# Mutating a nanobody against a putative thiamine-phosphate diphosphorylase

The target was a putative thiamine-phosphate diphosphorylase from Clostridia.

Target sequence: MINKMNCNNAAVAGNTGNLANSADVVRNENVVCNANIVCVTNRKLVKAYEENGSFLPFLEKIKAAAKKKPAFIILREKDLQPDDYKELAKKVFEICDGEKLSCVLHYFYREAIELGAKKIHLPLHILEDMTEDEKKCFDVIGVSTHSVEDARRAKELGASYITAGHVFATDCKKGLAPRGLQFLADVCDSVDIDVYAIGGISENNMKQCIGRGAKGVCMMSGFMR

Starting nanobody, numbered sequentially along its chain: EVQLVESGGGLVQPGGSLRLSCAASGFTISDYHMSWVRQAPGKGLEWIGTIYESGSTEYNPSLKSLVTISRDNSKNTLYLQMNSLRAEDTATYYCAAQDPESYFEENYAPDYWGQGTTVTVSS

This is the structural model for those sequences.
């Protein structure tokens, strides 16, 4: 009974019996559902926020995203002032708690410590600079990585999970080569912690990431627009 | 004010070597992914390689044997060593800086670009 769930729009792992409206049980090897998707926030993609600066439409988007039952939410609002981020985080925690969803704070680790938050996602260079006492404040540390060497270093420093990027190109990315699926596979093979793919992820390519060993993917616009 | 200033370009003979520098101000290069990108006359941008904030490097496979990227964090300076230069290496060479977290964004791109330095390989 461990941690397998039916997805709203995809088959759930299993090979016997009926789902609610079907006799078939389907293995989840090539199926991507919301539980394999990490929601990454960006208030600037919320049209009503962009028009008037009110956080209320953004908080409504967070609540809607939480109801879709992603793996967890990363509250990425890196361009806020630290005190503003801290106040926003309090409100997002209330929403996520009400939906029984984990909220991982991002970048502002000092503010996260002040809030008593236990889950943080960091760039590798910030984790490198943190003291052991600061790191001990967190039960879950996620780390952004961009090579096998980064992935191994992140694990050494106490990462609970990592992101690996960038896997695919985007239309506006000029002059930077995507790393490709082999890079993702190499990262997944190099560490024994969960790996989430980032960079150019869409509904059309996320299954390929799972097929190469990723636990899931990160998406932003699918939740924020 | 953030600036990236490339230097070290110029005329070099085929088979020669050249070292380009990119001096950064207004930010700390070890907090960023630092890349070299070039543009030959009439061509699109070609990525050369990246030194990640961690210090690890990745190169365009077609150029890997010809180039080396390094940095000196105490001078806040990025370097590109190029060897065995050919006429096809004639280009404007740019350094670029990118926030390590930019890949979460839909439209991820370098945050800062230099103005470029021109390398001409001619006999």
């Amino acid at each position: 009974m461990i941690n397998k769930m039916n997805c709203n729009n995809a088959a759930v792992a299993g090979n016997t019996g009926n789902l609610a409206n079907s006799a078939d049980v389907v293995r989840n090897e090539n199926v991507v559902c919301n539980a394999n998707i990490v929601c990454v926030t960006n208030r600037k993609l919320v049209k009503a926020y962009e028009e008037n600066g009110s956080f209320l439409p953004f908080l409504e988007k967070i609540k809607a995203a939480a109801k879709k039952k992603p793996a967890f939410i990363i509250l990425r609002e890196k361009d806020l002032q630290p005190d503003d981020y801290k106040e926003l985080a309090k409100k997002v925690f209330e929403i996520c708690d009400g939906e029984k969803l984990s909220c991982v704070l991002h970048y502002f680790y000092r503010e996260a410590i002040e809030l008593g938050a236990k889950k943080i996602h960091l760039p590798l260079h910030i984790l490198e600079d943190m003291t052991e006492d600061e790191k001990k404040c967190f039960d879950v540390i996620g780390v952004s990585t961009h090579s096998v060497e980064d992935a191994r270093r992140a694990k050494e420093l106490g990462a609970s999970y990592i992101t690996a990027g960038h896997v695919f190109a985007t239309d506006c990315k000029k002059g930077l080569a995507p790393r490709g699926l082999q890079f993702l596979a190499d990262v997944c093979d190099s560490v024994d912690i969960d790996v989430y793919a980032i960079g150019g992820i869409s509904e059309n390519n996320m299954k390929q990431c799972i097929g190469r060993g990723a636990k899931g993917v990160c998406m932003m616009s699918g939740f924020m627009r | 004010e953030v600036q990236l200033v490339e230097s070290g370009g110029g005329l070099v003979q085929p088979g020669g070597s050249l070292r380009l520098s990119c001096a950064a101000s207004g930010f700390t290069i070890s907090d960023y992914h630092m890349s070299w990108v070039r543009q030959a006359p009439g061509k699109g941008l070609e990525w050369i390689g990246t030194i990640y904030e961690s210090g690890s490097t990745e190169y365009n496979p077609s150029l890997k044997s010809l180039v080396t990227i390094s940095r000196d964090n105490s001078k806040n300076t990025l370097y590109l060593q190029m060897n065995s230069l050919r006429a096809e290496d004639t280009a404007t060479y740019y350094c670029a800086a990118q926030d390590p977290e930019s890949y979460f964004e839909e439209n991820y791109a370098p945050d800062y670009w230099g103005q470029g330095t021109t390398v001409t390989v001619s006999s």

All structures and outcomes here were computed, with each effect judged by a score for the predicted interface and none confirmed by experiment.

## Round 1: Q98Y/D99Q/E106Y

In the binder's CDR3, Q98 grazed target L176, D99 formed a salt bridge with target K78, and E106 hydrogen-bonded to target S221. The triple mutant scored below the starting design and was dropped. It could not be placed reliably on the target, so its contacts were unknown. Removing two negative charges may have hurt, but no single mutation could be blamed.

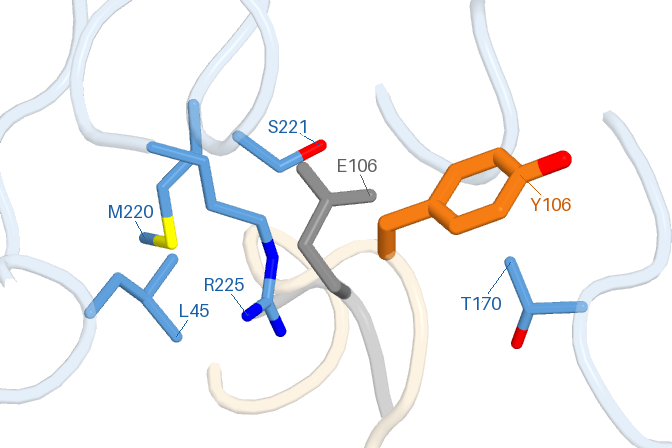
E106Y is shown with the old side chain in gray, the new one in orange, and target L45, T170, M220, S221 and R225 in blue. Each close-up shows one of several predicted models, with close polar atoms joined by dashes; some don't hold up in repeat predictions, and the text doesn't count them.

## Round 2: E106D

This mutation shortened the binder acid that hydrogen-bonded to target S221. Predicted affinity was essentially unchanged, and E106 stayed. Aspartate kept the bond and rested against S221. Elsewhere, binder E101 gained packing against target H106 while binder Y103 lost its hydrogen bond to target H166. The shorter acid apparently sufficed at this stage.

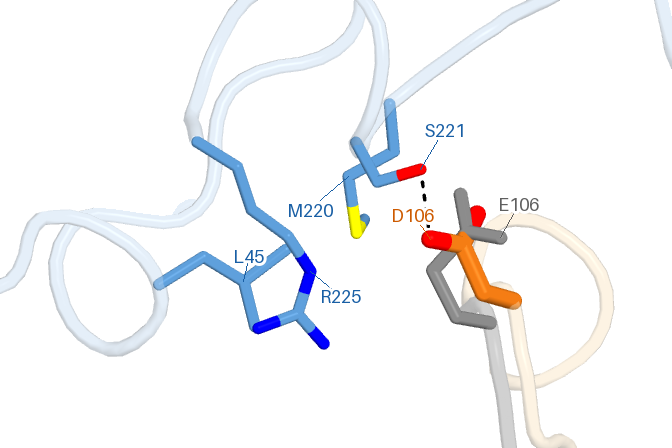
E106D is shown with target L45, M220, S221 and R225.

## Round 3: P100A

The backbone of P100, in CDR3, hydrogen-bonded to target H146. The alanine variant was superior by the score and became the best design so far.

A100 only brushed H146, but binder E101 now lay against target H106, and binder E106 gained contact with target M219 and a hydrogen bond to the M220 backbone. Proline restricts backbone geometry, so removing it may have let the rest of the loop settle more favorably.

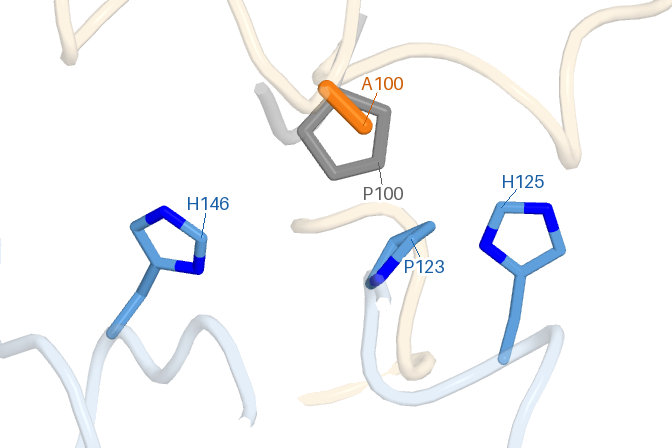
P100A is shown with target P123, H125 and H146.

## Round 4: E58D

In CDR2, E58 lay alongside target R179 and formed a salt bridge with it. Shortening it gave higher predicted affinity, and E58D was carried forward with P100A. D58 made the same interactions, so the contacts did not explain the gain. One possibility is that a less flexible acid gives up less freedom when it pairs with arginine.

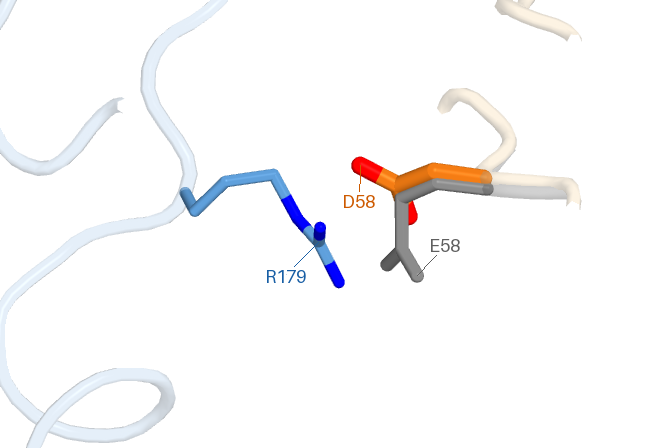
E58D is shown beside target R179.

## Round 5: S54R/E106D/Y108H

Binder S54 touched target L124 and hydrogen-bonded to D150, while binder E106 engaged target M219, M220 and S221. Binder Y108 sat against target H166, T170, L176 and G199, with hydrogen bonds to T170 and the F168 backbone.

The combination scored far below the best design so far and was discarded. No dependable binding geometry emerged. Since E106D alone had been tolerated earlier, suspicion fell on the bulky arginine or the smaller, more polar histidine ring, though neither was tested alone.

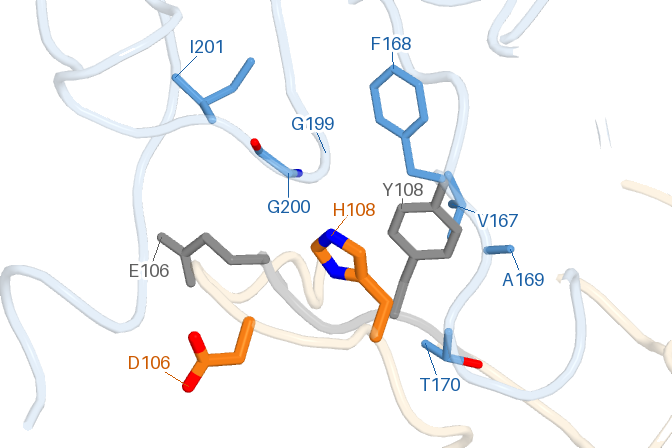
Y108H and E106D are shown with target residues including F168, T170 and G199.

## Round 6: Y103F

Y103 in CDR3 nestled among target H146, H166 and I198, hydrogen-bonding to H166 and, backbone to backbone, to G199. Without its hydroxyl, the design scored above the best design so far, and Y103F was kept.

F103 gave up the bond to H166, retained the other contacts and also reached target L176. This site probably valued a nonpolar ring more than the hydrogen bond, which may not have repaid the cost of stripping water from the hydroxyl.

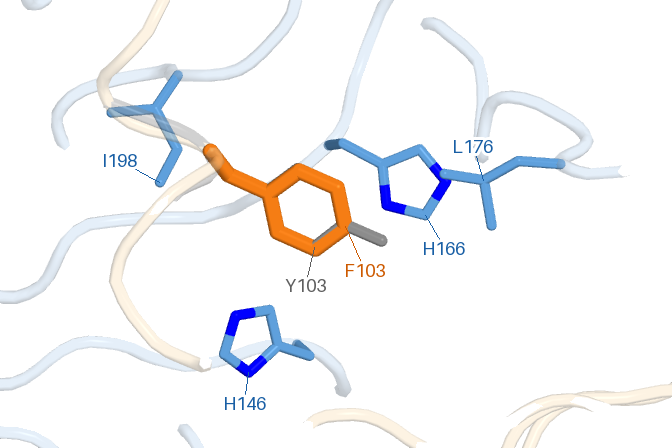
Y103F is shown among target H146, H166, L176 and I198.

## Round 7: E53D

In CDR2, E53 leaned on target H125 and hydrogen-bonded to both its side chain and its backbone. The aspartate variant scored about level with the best design so far and was not adopted. D53 lost the backbone bond but still held the histidine side chain, which seemed to be enough. Binder D99 also gained packing against target K78.

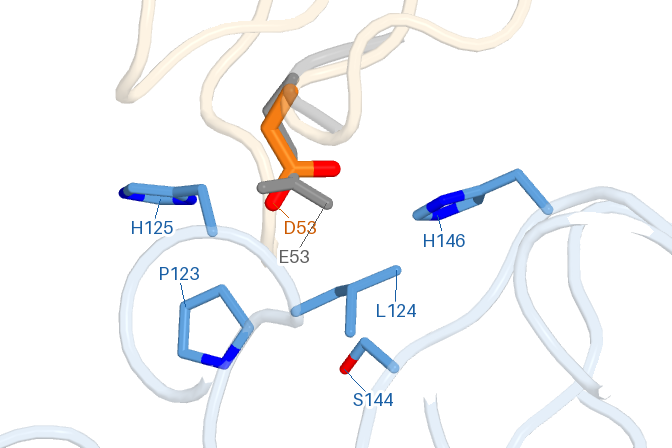
E53D is shown with target P123, L124, H125, S144 and H146.

## Round 8: E53H

The same binder glutamate, bonded to target H125, was next changed to histidine. Predicted affinity was far lower, so E53 remained. The modelled complex was too uncertain to interpret. Together with the tolerated aspartate, the result suggested that this site favored a carboxylate over a bulkier, mostly neutral ring.

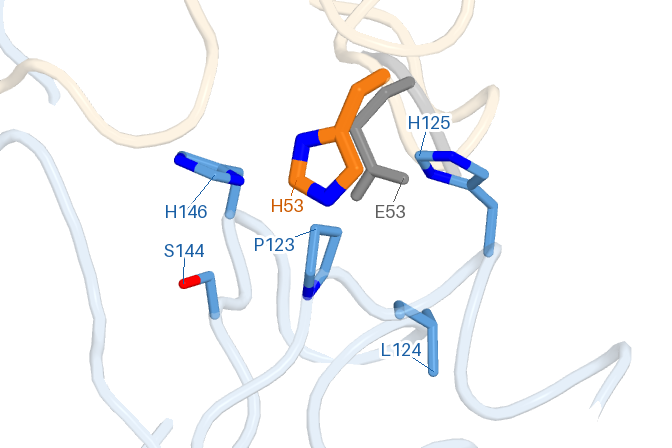
E53H is shown with target P123, L124, H125, S144 and H146.

## Round 9: S30M

S30 in CDR1 made only glancing contact with target H125. Methionine left the score about where it was, and serine was retained. M30 did lie against H125, but that contact may have been too peripheral to repay ordering a long, flexible side chain.

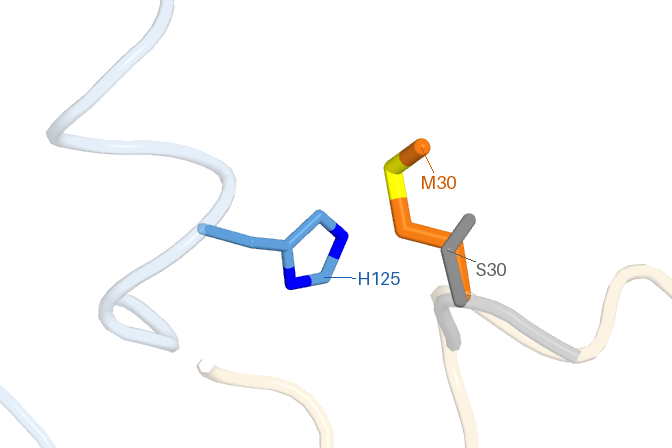
S30M is shown beside target H125.

## Round 10: N107S

N107 in CDR3 had just a marginal contact with target T170. The serine variant was far inferior by the score and was set aside. S107 touched T170 just as lightly, leaving the loss unexplained by contacts. Asparagine may have helped shape the loop between binder E106 and Y108.

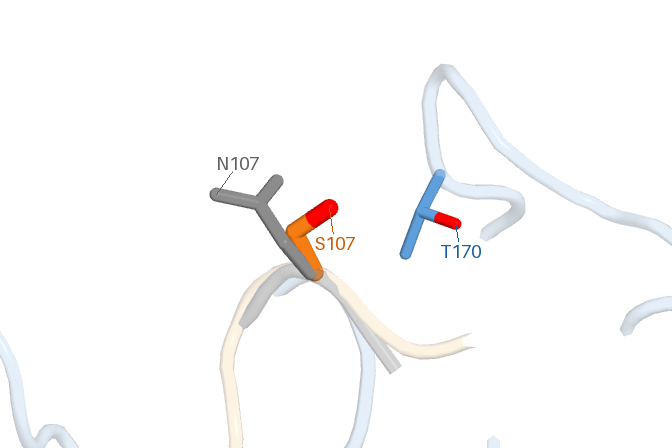
N107S is shown beside target T170.

## Round 11: S54R/S102T/N107P

Binder S54 contacted target L124 and D150, whereas binder S102 and N107 only skimmed target R76 and T170, respectively. This mutant scored far below the best design so far, and none of its changes was kept.

The prediction gave no trustworthy placement. S54R had now appeared in two large losses, but replacing N107 had been costly by itself, and proline could have distorted CDR3. The effects could not be separated.

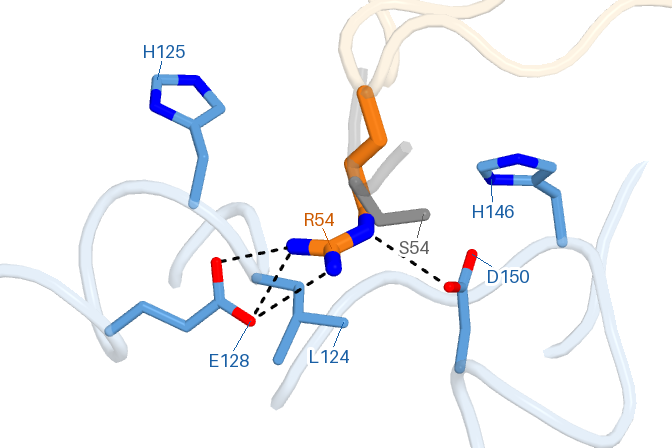
S54R is shown with target L124, H125, E128, H146 and D150.

## Round 12: Y32N/Y52F/Q98F

Y32 in CDR1 had no consistent target partner. Y52 in CDR2 rested on target H146 and H166 and hydrogen-bonded to R179, while Q98 in CDR3 scarcely reached target L176. Predicted affinity was higher with the three mutations, and all were carried forward.

N32 still lacked a regular partner, and F52 kept both histidine contacts without the R179 bond. F98 settled against target G175 and L176. Nearby, binder S35 gained a hydrogen bond to the G175 backbone, and binder T50 met L176. Closer packing around this target loop was a plausible cause, although no mutation was isolated.

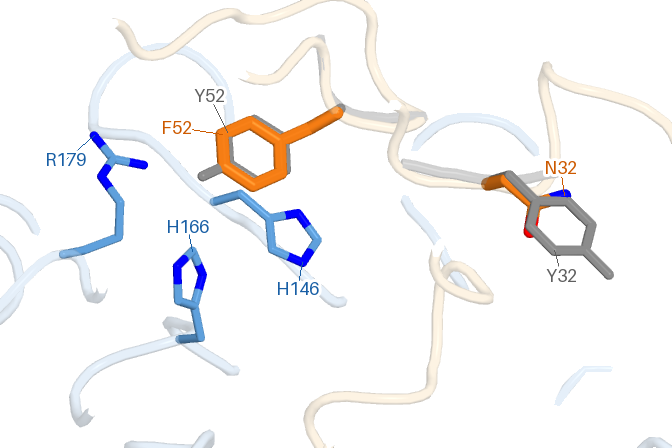
Y52F and Y32N are shown with target H146, H166 and R179.

## Round 13: E53D

E53D was tried on the updated binder, where E53 still held the side chain and backbone of target H125. Again the score hardly moved, and glutamate stayed. This time D53 preserved both kinds of hydrogen bond, and binder W47 gained contact with target G175. The acid's length appeared to matter little here.

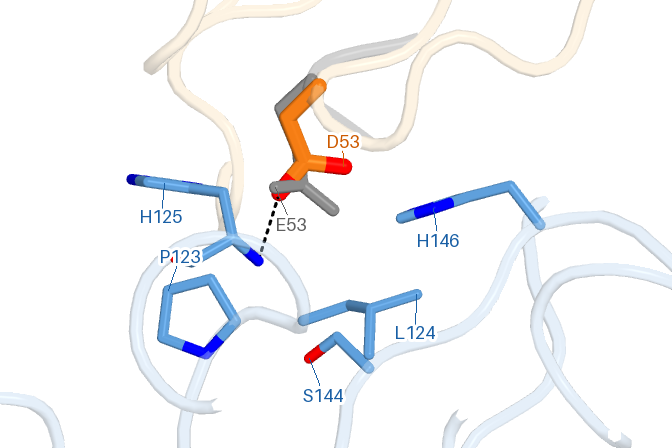
E53D is shown with target P123, L124, H125, S144 and H146.

## Round 14: F52W

Binder F52, whose ring met target H146 and H166, was enlarged to tryptophan. By the score this was inferior to the best design so far, which kept F52. W52 touched both histidines and also target L176 and R179, so lost contacts were not the explanation. The larger ring may have crowded an area already served by binder D58 and F103.

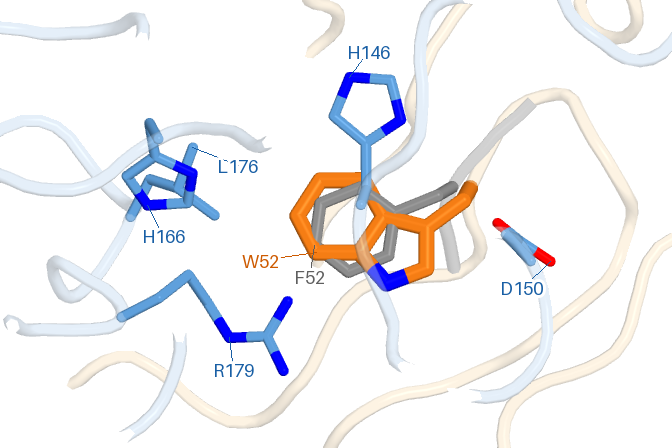
F52W is shown with target H146, D150, H166, L176 and R179.

## Round 15: F52L/S102D/F103D

Binder F52 and F103 both lay against target H146 and H166, and F103 also engaged target L176, I198 and G199. Binder S102 brushed target R76. Predicted affinity came out far lower, and the mutations were rejected.

L52 made only faint contact with target H146 and R179. D102 formed a salt bridge with R76, while D103 hydrogen-bonded to H146 and touched target G165 but no longer L176. Among other shifts, binder H33 lost its hydrogen bond to H146, and binder E53 lost its bond to the target H125 backbone. The new polar contacts probably could not offset losing two aromatic rings and placing a charge beside I198, though each mutation's share was unknown.

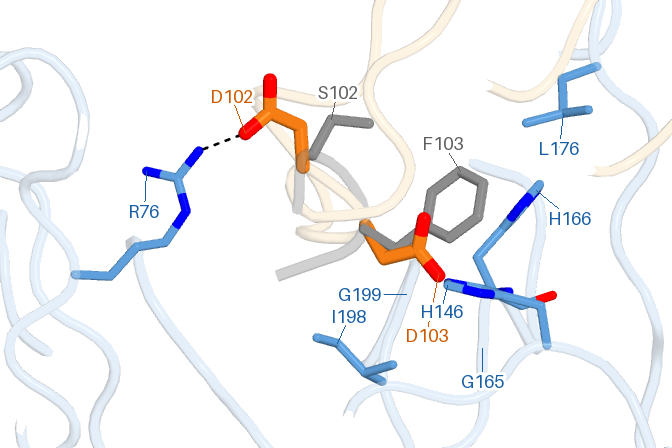
F103D and S102D are shown with target R76, H146, G165, H166, L176, I198 and G199.

## The final design

The overall best design came from round 12. It carried Y32N/Y52F/E58D/Q98F/P100A/Y103F, scored far above the starting nanobody and had a confidently predicted interface.

Final sequence: EVQLVESGGGLVQPGGSLRLSCAASGFTISDNHMSWVRQAPGKGLEWIGTIFESGSTDYNPSLKSLVTISRDNSKNTLYLQMNSLRAEDTATYYCAAFDAESFFEENYAPDYWGQGTTVTVSS

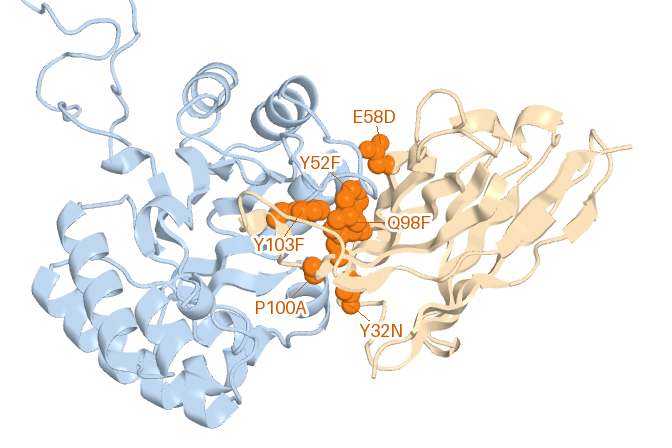
The final complex is shown with the target in pale blue, the binder in pale orange and the side chains that differ from the start as orange spheres.

## What this target wants from a binder

The predictions favored nonpolar rings around target H146, H166, L176 and I198. Phenylalanine beat tyrosine at binder position 103 and tryptophan at 52, while F98 covered target G175 and L176 as part of a favorable combination. Binder F104, never varied, filled a largely hydrophobic site including target V40, I74 and I198, and binder Y108 combined packing with backbone hydrogen bonds.

Around these rings, the predictions favored acids: aspartate at binder position 58 for target R179, and either acid at 53 for target H125 or at 106 for target S221. Binder D99 and E105 paired with target K78 and R76, and binder E101 bonded to target H106 and S144, although none was tested alone. Within CDR3, alanine was preferred to proline at 100 and asparagine to serine at 107, despite their scant contacts.

The predictions argued against E53H, N107S and F52W and, less certainly because they came in combinations, against S54R, Y108H and a charge at 103. Added contacts alone did not reliably raise predicted affinity.